A nanobody against WcaH

The site on colanic acid biosynthesis protein WcaH, from Bacillota, posed a problem of mixed chemistry. Arginines and a lysine shared the surface with aspartates, exposed backbone and a few hydrophobic side chains. A binder covering such a surface has to repay polar groups for the water they lose while fitting closely against the nonpolar ones. None of what follows was measured, and structures and effects on binding alike are predictions.

The target sequence was: MIMDEKKFIANANIALQTPEQGLPTEIFDFVASVVPLVNVDLLIENEKHQILLAWRDDGENLGWHIPGGVLRFKETFQERIQKTALREIGCQVEIDDTPLKISEIISPYQRRGHAISLLYRCWLPTRYEIDNTLREERTDGYLQWHDSIPELIEGQKCYQKLLEKLCI

The starting nanobody was: QVQLVESGGGLVQAGGSLRLSCAASGSISSEYDMGWYRQAPGKQRDFLAVINPRGNTLYADSVKGRFTISRDNAKNTAYLQMNSLKVEDTAVYYCAAEGKYPYLGDYWGQGTQVTVSS

Predicted starting complex, target first:
Amino acid sequence: MIMDEKKFIANANIALQTPEQGLPTEIFDFVASVVPLVNVDLLIENEKHQILLAWRDDGENLGWHIPGGVLRFKETFQERIQKTALREIGCQVEIDDTPLKISEIISPYQRRGHAISLLYRCWLPTRYEIDNTLREERTDGYLQWHDSIPELIEGQKCYQKLLEKLCI
Amino acid sequence: QVQLVESGGGLVQAGGSLRLSCAASGSISSEYDMGWYRQAPGKQRDFLAVINPRGNTLYADSVKGRFTISRDNAKNTAYLQMNSLKVEDTAVYYCAAEGKYPYLGDYWGQGTQVTVSS
């Protein structure tokens, strides 16, 4: 067997008892292979029409991306947006009532090959300064304002043209 | 893989204070946001607070100003200081570790009961 079937079934049964509590890694990987995931993506602009991007370097993806997060079971969009903003930027954000864009991301790859992504316009608090104190340029999580849009990671290429228009 | 154990719950009079602790197995300091939630009987689980590895925090409006989340990364422990407790705060309180990336998984403790008497 490629994996221990008894261990997987035991973990799945535990996860089913409290599905609101999230999923162990092996169970999440299974779910992400057979069910569409829902993402929220945070489009953050400043007064100069620059867009905030983060550098991703997680061993699977390398490059610039819009901050985003996967919706957990029974989370609202607003909850996930604020948790994503906290994690990736360090603050709470103001958000629009509805998403700017809803994208279907379908790829031939088995893992996480199907996502529904909701792009929300967000704004940082007045006078909030991006904090890269614990990050160096081109390390995972490094934040930068962009006047022109670089090549985005594969999973976000659906946003490429939209973001290029916004930076005009 | 990651195990979380809450402690510090109990019975307290309205207006009182409690400090909850959440001890995590292994090192989670750079990989996980730590959060506190609660669930009263017959209700959905409510978000209360979350703290990222850098110390930035987010609070639900219902507890802002009364509750304070903190973490000690060296001890792999998160805390929830609860002040000015009300009867409506009676619930089972859960600690959670949310992975930086979806594939790290999310982990929850078994919960600790907090009962606020009038």
């Amino acid at each position: 067997m490629i994996m221990d079937e008894k261990k997987f079934i035991a973990n799945a049964n535990i996860a089913l008892q409290t599905p609101e509590q999230g999923l162990p890694t092996e169970i999440f990987d299974f779910v992400a292979s057979v069910v569409p995931l829902v993402n929220v993506d945070l489009l953050i602009e400043n007064e100069k029409h620059q867009i905030l991007l983060a550098w991703r370097d997680d061993g699977e993806n390398l490059g610039w991306h819009i901050p985003g997060g996967v919706l957990r079971f029974k989370e609202t969009f607003q909850e996930r947006i604020q948790k994503t903003a906290l994690r990736e930027i360090g603050c709470q954000v103001e958000i629009d009532d509805t998403p700017l864009k809803i994208s279907e991301i379908i790829s031939p790859y088995q893992r996480r090959g199907h996502a529904i992504s909701l792009l929300y316009r967000c704004w940082l608090p007045t006078r909030y300064e991006i904090d890269n104190t614990l990050r160096e340029e081109r390390t995972d999580g490094y934040l930068q304002w962009h006047d022109s849009i670089p090549e985005l990671i594969e999973g976000q290429k659906c946003y490429q043209k939209l973001l290029e228009k916004l930076c005009i | 893989q990651v195990q979380l154990v809450e402690s510090g719950g109990g019975l307290v009079q309205a207006g009182g204070s409690l400090r909850l602790s959440c001890a995590a197995s292994g090192s989670i300091s750079s990989e996980y946001d730590m959060g506190w939630y609660r669930q009263a009987p017959g209700k959905q689980r409510d978000f209360l607070a979350v703290i990222n590895p850098r110390g930035n925090t987010l609070y639900a409006d219902s507890v802002k100003g009364r509750f304070t989340i903190s973490r000690d990364n060296a001890k792999n422990t998160a805390y929830l200081q609860m002040n000015s407790l009300k009867v409506e705060d009676t619930a089972v309180y859960y600690c959670a570790a949310e992975g930086k990336y979806p594939y790290l998984g999310d982990y929850w403790g078994q919960g600790t009961q907090v009962t606020v008497s009038s």

Numbering runs sequentially along each chain, not by an antibody scheme. In the starting model, the binder's D33, E98 and D106 paired with target arginines among R72, R80 and R87. CDR2 lay against the helix bearing the target's L86, while CDR3 reached the target's D140, F28 and V70. Each mutant was compared with the parent, meaning the best design up to that point.

Swapping Y to L at position 101, in CDR3, made predicted affinity fall sharply. The tyrosine had rested against the target's D58 and hydrogen-bonded to its D140. Leucine has neither a flat ring nor a polar group to offer these aspartates, but the mutant could not be placed reliably, so it was unclear which loss mattered. The parent was kept.

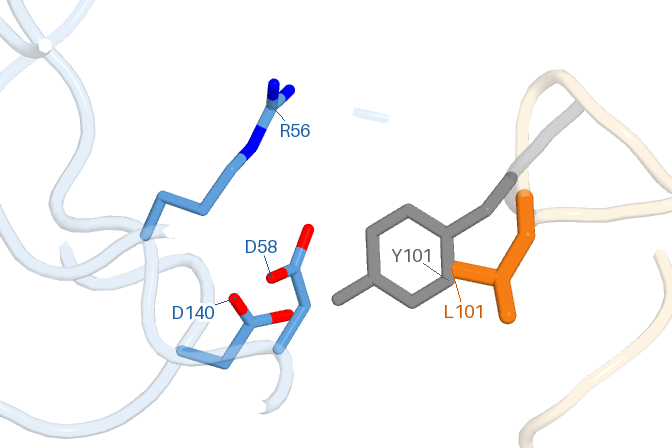
Y to L at position 101, with the old side chain in gray, the new one in orange and target R56, D58 and D140 in blue. Throughout, dashed lines are the polar contacts of just the one model drawn; the text goes by what most predictions agree on, which may be fewer bonds.

The mutant with K to F at position 100, also in CDR3, underperformed in silico by a wide margin and was dropped. The lysine had formed a salt bridge with the target's D140. No dependable complex emerged with phenylalanine, plausibly because a bulky, uncharged ring left that carboxylate without its counter-charge.

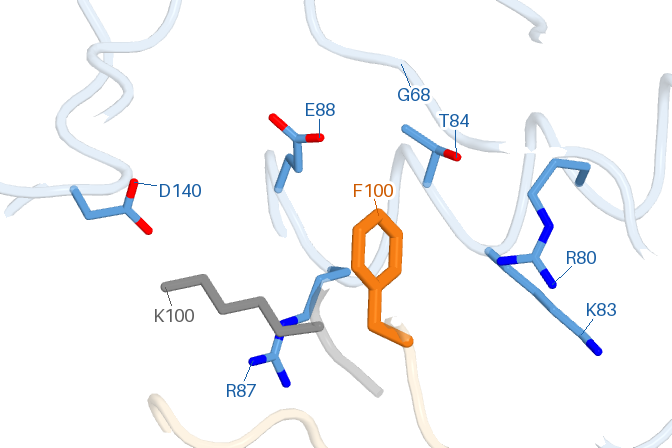
K to F at position 100, with target residues including R80, K83, R87 and D140.

Changing V to P at position 50, in CDR2, left predicted affinity about level. Proline leaned on the target's L86 as valine had. The binder's Y101 and Y107 picked up contacts with the target's R56 and P24, respectively, while its L58 lost the target's Q82. Either small nonpolar residue seemed adequate, and valine stayed.

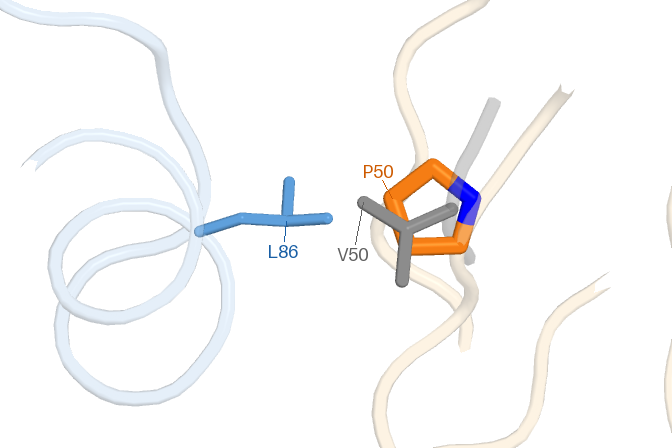
V to P at position 50, beside target L86.

The CDR3 swap of D to S at position 106 was predicted to weaken binding and was not kept. The aspartate had touched the target's G22, made a backbone-to-backbone hydrogen bond with L23 and formed a salt bridge with R72. The mutant's placement was uncertain, but serine's lack of charge was a likely cause.

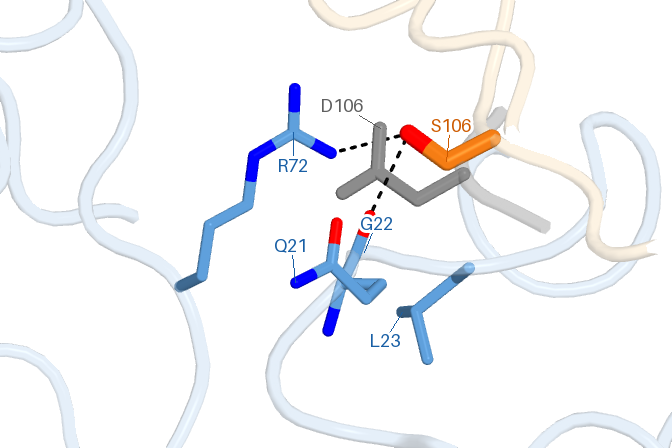
D to S at position 106, with target Q21, G22, L23 and R72.

With D to G at position 33, in CDR1, predicted affinity decreased steeply. The aspartate had lain against the target's R87 and paired with its charge. Glycine removes the side chain and loosens the backbone, and either might explain why no trustworthy bound arrangement was found. The parent stood.

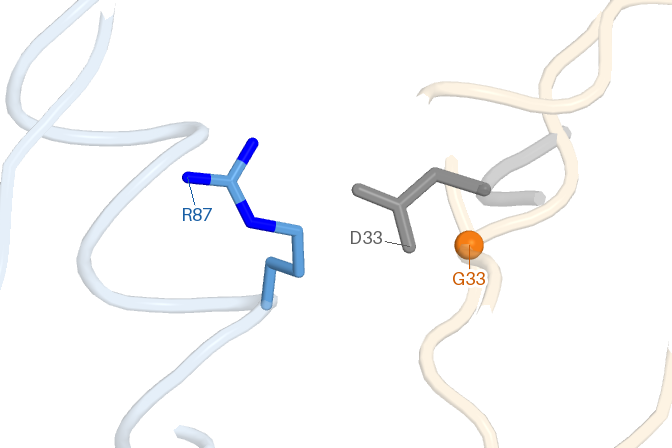
D to G at position 33, beside target R87.

Replacing I with V at position 51, in CDR2, made no appreciable difference in silico. Isoleucine had only grazed the target's L86, and valine kept no lasting contact, although the binder's K100 now met the target's R87. The position appeared peripheral, and the swap was not adopted.

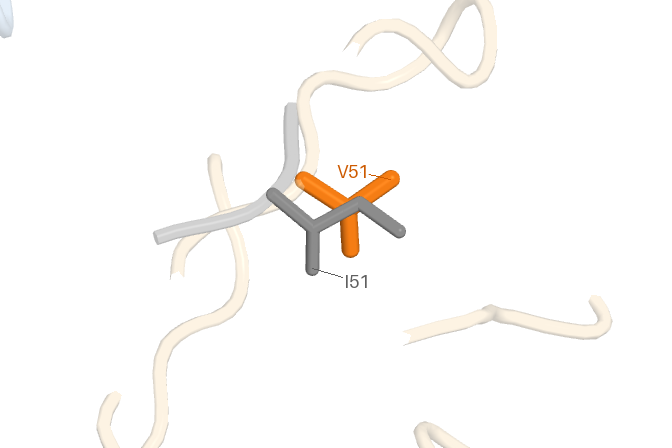
I to V at position 51, with no target residue near enough to be drawn.

The mutant carrying R to K at position 54, in CDR2, roughly matched the parent in predicted affinity. Lysine kept the hydrogen bond to the backbone of the target's D131 but lost the salt bridge to that residue. It rested on the target's L134 instead of R135, whose like charge remained close. The binder's R45 also gained contact with the target's E20. These changes may have cancelled out, and arginine was retained.

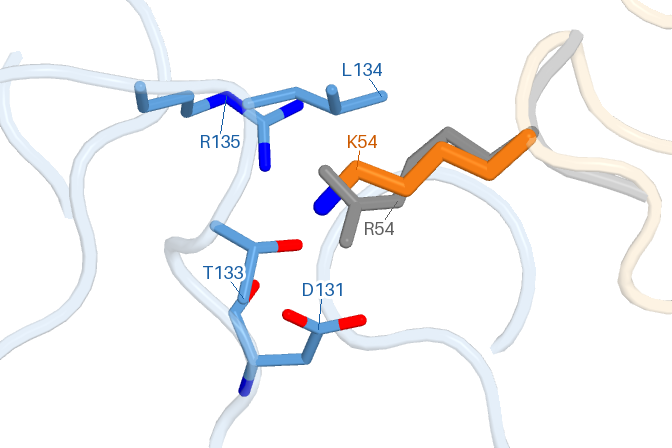
R to K at position 54, with target D131, T133, L134 and R135.

Swapping D to F at position 33 was expected to reduce affinity greatly. Phenylalanine cannot reproduce the aspartate's salt bridge to the target's R87, and the mutant had no well-defined position on the target. Taken with glycine, this suggested that nonpolar bulk was no substitute for a polar group here. The swap was discarded.

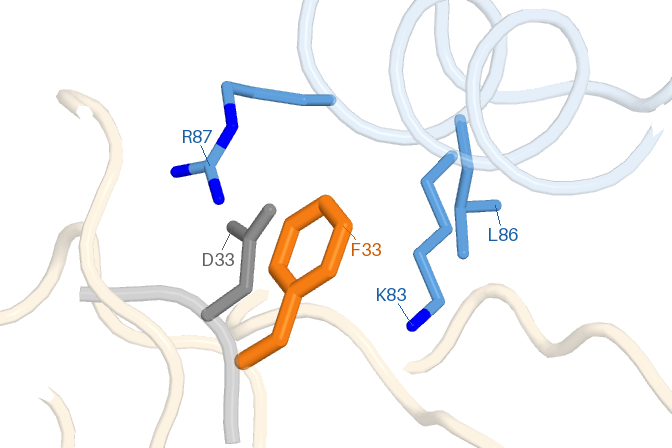
D to F at position 33, with target K83, L86 and R87.

On changing D to A at position 106, predicted affinity fell. Alanine touched the target's Q21 in place of the aspartate's contacts with G22, L23 and R72. Elsewhere, the binder's Y37 and N56 gained hydrogen bonds, while its D33, R45 and L58 lost packing against the target's R87, Q21 and L86, respectively. The rearrangement apparently did not repay the missing salt bridge, and the parent remained.

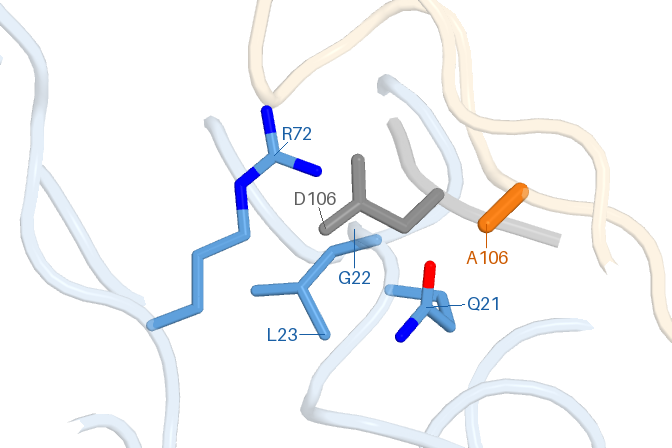
D to A at position 106, with target Q21, G22, L23 and R72.

The swap of Y to H at position 101 left predicted binding essentially unchanged and was not carried forward. Histidine held no persistent contact with the target's D58 or D140, and the binder's D106 lost its backbone bond to the target's L23. The tyrosine's hydrogen bond thus looked dispensable. Since leucine had fared so poorly, a flat aromatic ring may help shape the loop, though the contacts did not establish this.

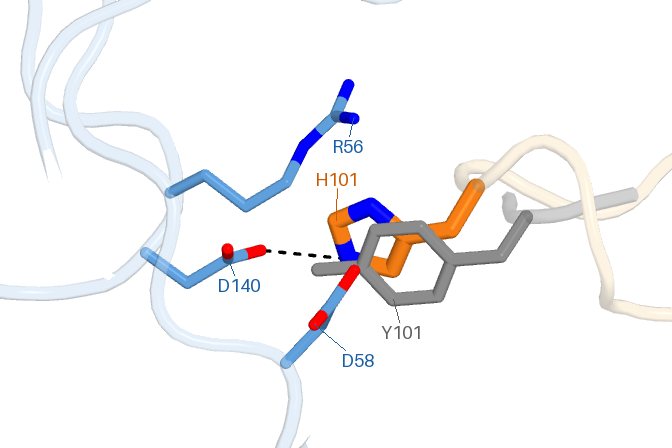
Y to H at position 101, with target R56, D58 and D140.

The CDR3 mutant with G to R at position 99 underperformed in silico and was set aside. Glycine had just brushed the target's R72 and R87. The mutant gave no reliable model, but a long, positive side chain would probably be both crowded and repelled near those arginines.

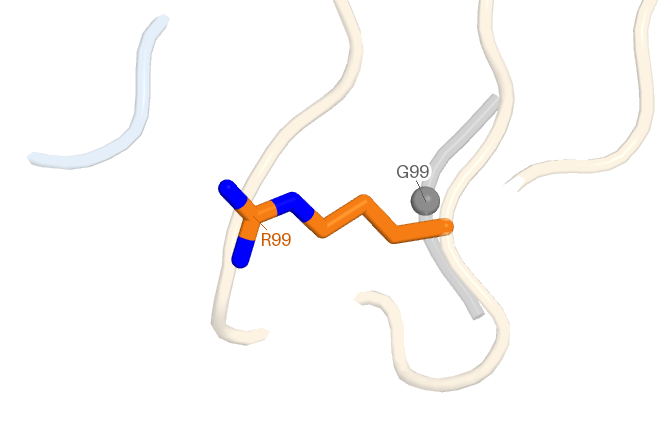
G to R at position 99, with no target residue close enough to appear.

Exchanging D for E at position 106 decreased predicted affinity, so aspartate stayed. Glutamate preserved the charge that had paired with the target's R72, yet the complex could not be modelled with confidence. Alongside serine and alanine, this implied that the position needed a carboxylate held at aspartate's shorter reach.

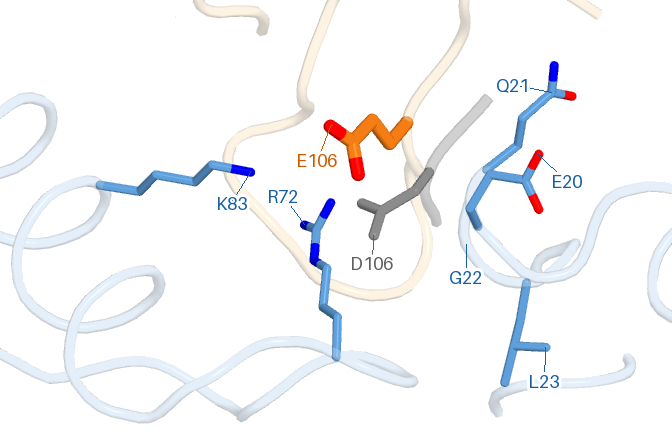
D to E at position 106, with target residues including G22, L23 and R72.

The swap of P to W at position 102, in CDR3, was predicted to strengthen binding. Proline had sat against the target's F28 and V70, and tryptophan kept those contacts while extending to R111 and R112. A broad indole can cover hydrophobic surface and lie along arginine side chains, which probably accounted for the gain. The binder's Y103 also met the target's D58, while its D106 lost the backbone bond to the target's L23. This mutant became the parent.

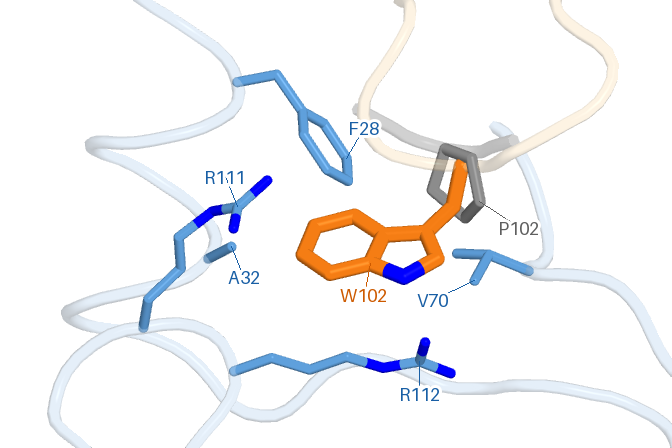
P to W at position 102, with target F28, A32, V70, R111 and R112.

With D to Q at position 33, predicted affinity rose substantially. In the W102 parent, the aspartate had still touched the target's R87 but no longer showed a salt bridge. Glutamine kept that packing and hydrogen-bonded to the backbone of the target's K83 and R87. Its amide can donate hydrogen bonds, unlike a carboxylate or a phenyl ring, and glycine has no side chain to offer, so this likely explained its advantage.

Nearby, the target's R87 gained a salt bridge with the binder's E98 and a hydrogen bond with the backbone of its E31. E98 also escaped the like charge of the target's E75. The binder's R45 bonded to the target backbone at E20, and its Y103 left the target's D58. The mutant, carrying both Q33 and W102, became the parent.

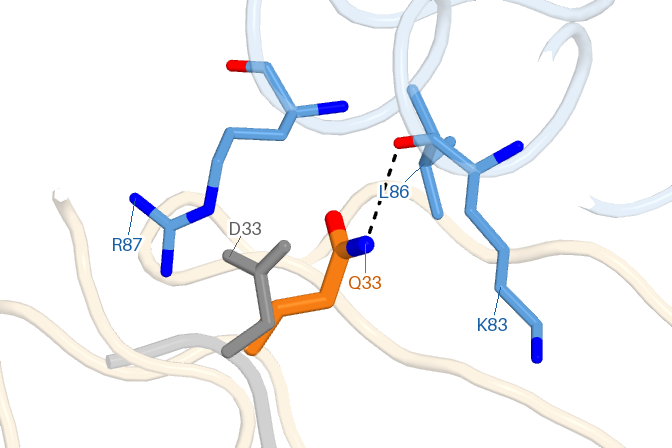
D to Q at position 33, with target K83, L86 and R87.

Changing N to R at position 56, in CDR2, had little effect on predicted affinity. Arginine kept the asparagine's contact with the target's G90 and added hydrogen bonds to that residue's backbone and to the target's Y128. The contacts did not explain why no benefit followed, and the parent was kept.

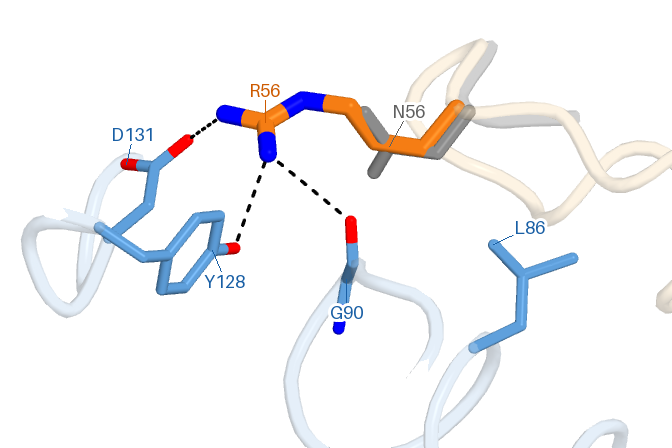
N to R at position 56, with target L86, G90, Y128 and D131.

The best design overall combined P to W at position 102 with D to Q at position 33. It far outperformed the starting nanobody in silico, and its interface was predicted with confidence.

Its sequence was: QVQLVESGGGLVQAGGSLRLSCAASGSISSEYQMGWYRQAPGKQRDFLAVINPRGNTLYADSVKGRFTISRDNAKNTAYLQMNSLKVEDTAVYYCAAEGKYWYLGDYWGQGTQVTVSS

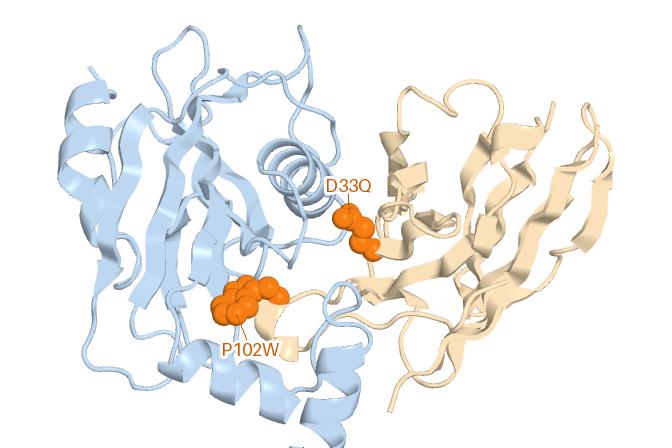
The whole final complex, with the target in pale blue, the binder in pale orange and the changed side chains, Q33 and W102, as orange spheres.

For this target, the predictions favored a large aromatic residue at binder position 102, where tryptophan finally covered the target's F28, L37, V70 and R112. Alongside it they favored glutamine at position 33, a neutral donor able to reach the target backbone at K83 and R87. They also favored keeping lysine at 100 for the target's D140, aspartate at 106 for its R72, and a ring such as tyrosine or histidine at 101. The binder's E98 paired with the target's R80 and R87, and its V50, N52 and L58 gathered around the target's L86, though of these only V50 was varied.

The predictions disfavored glycine or phenylalanine at binder position 33, arginine at 99, phenylalanine at 100, leucine at 101 and every replacement tried at 106, even glutamate. Positions 50, 51, 54 and 56 tolerated their swaps without benefit. Overall, the models favored a binder that preserved the CDR3 charge pairs, covered the hydrophobic patch broadly and hydrogen-bonded to the backbone of the helix bearing the target's R87.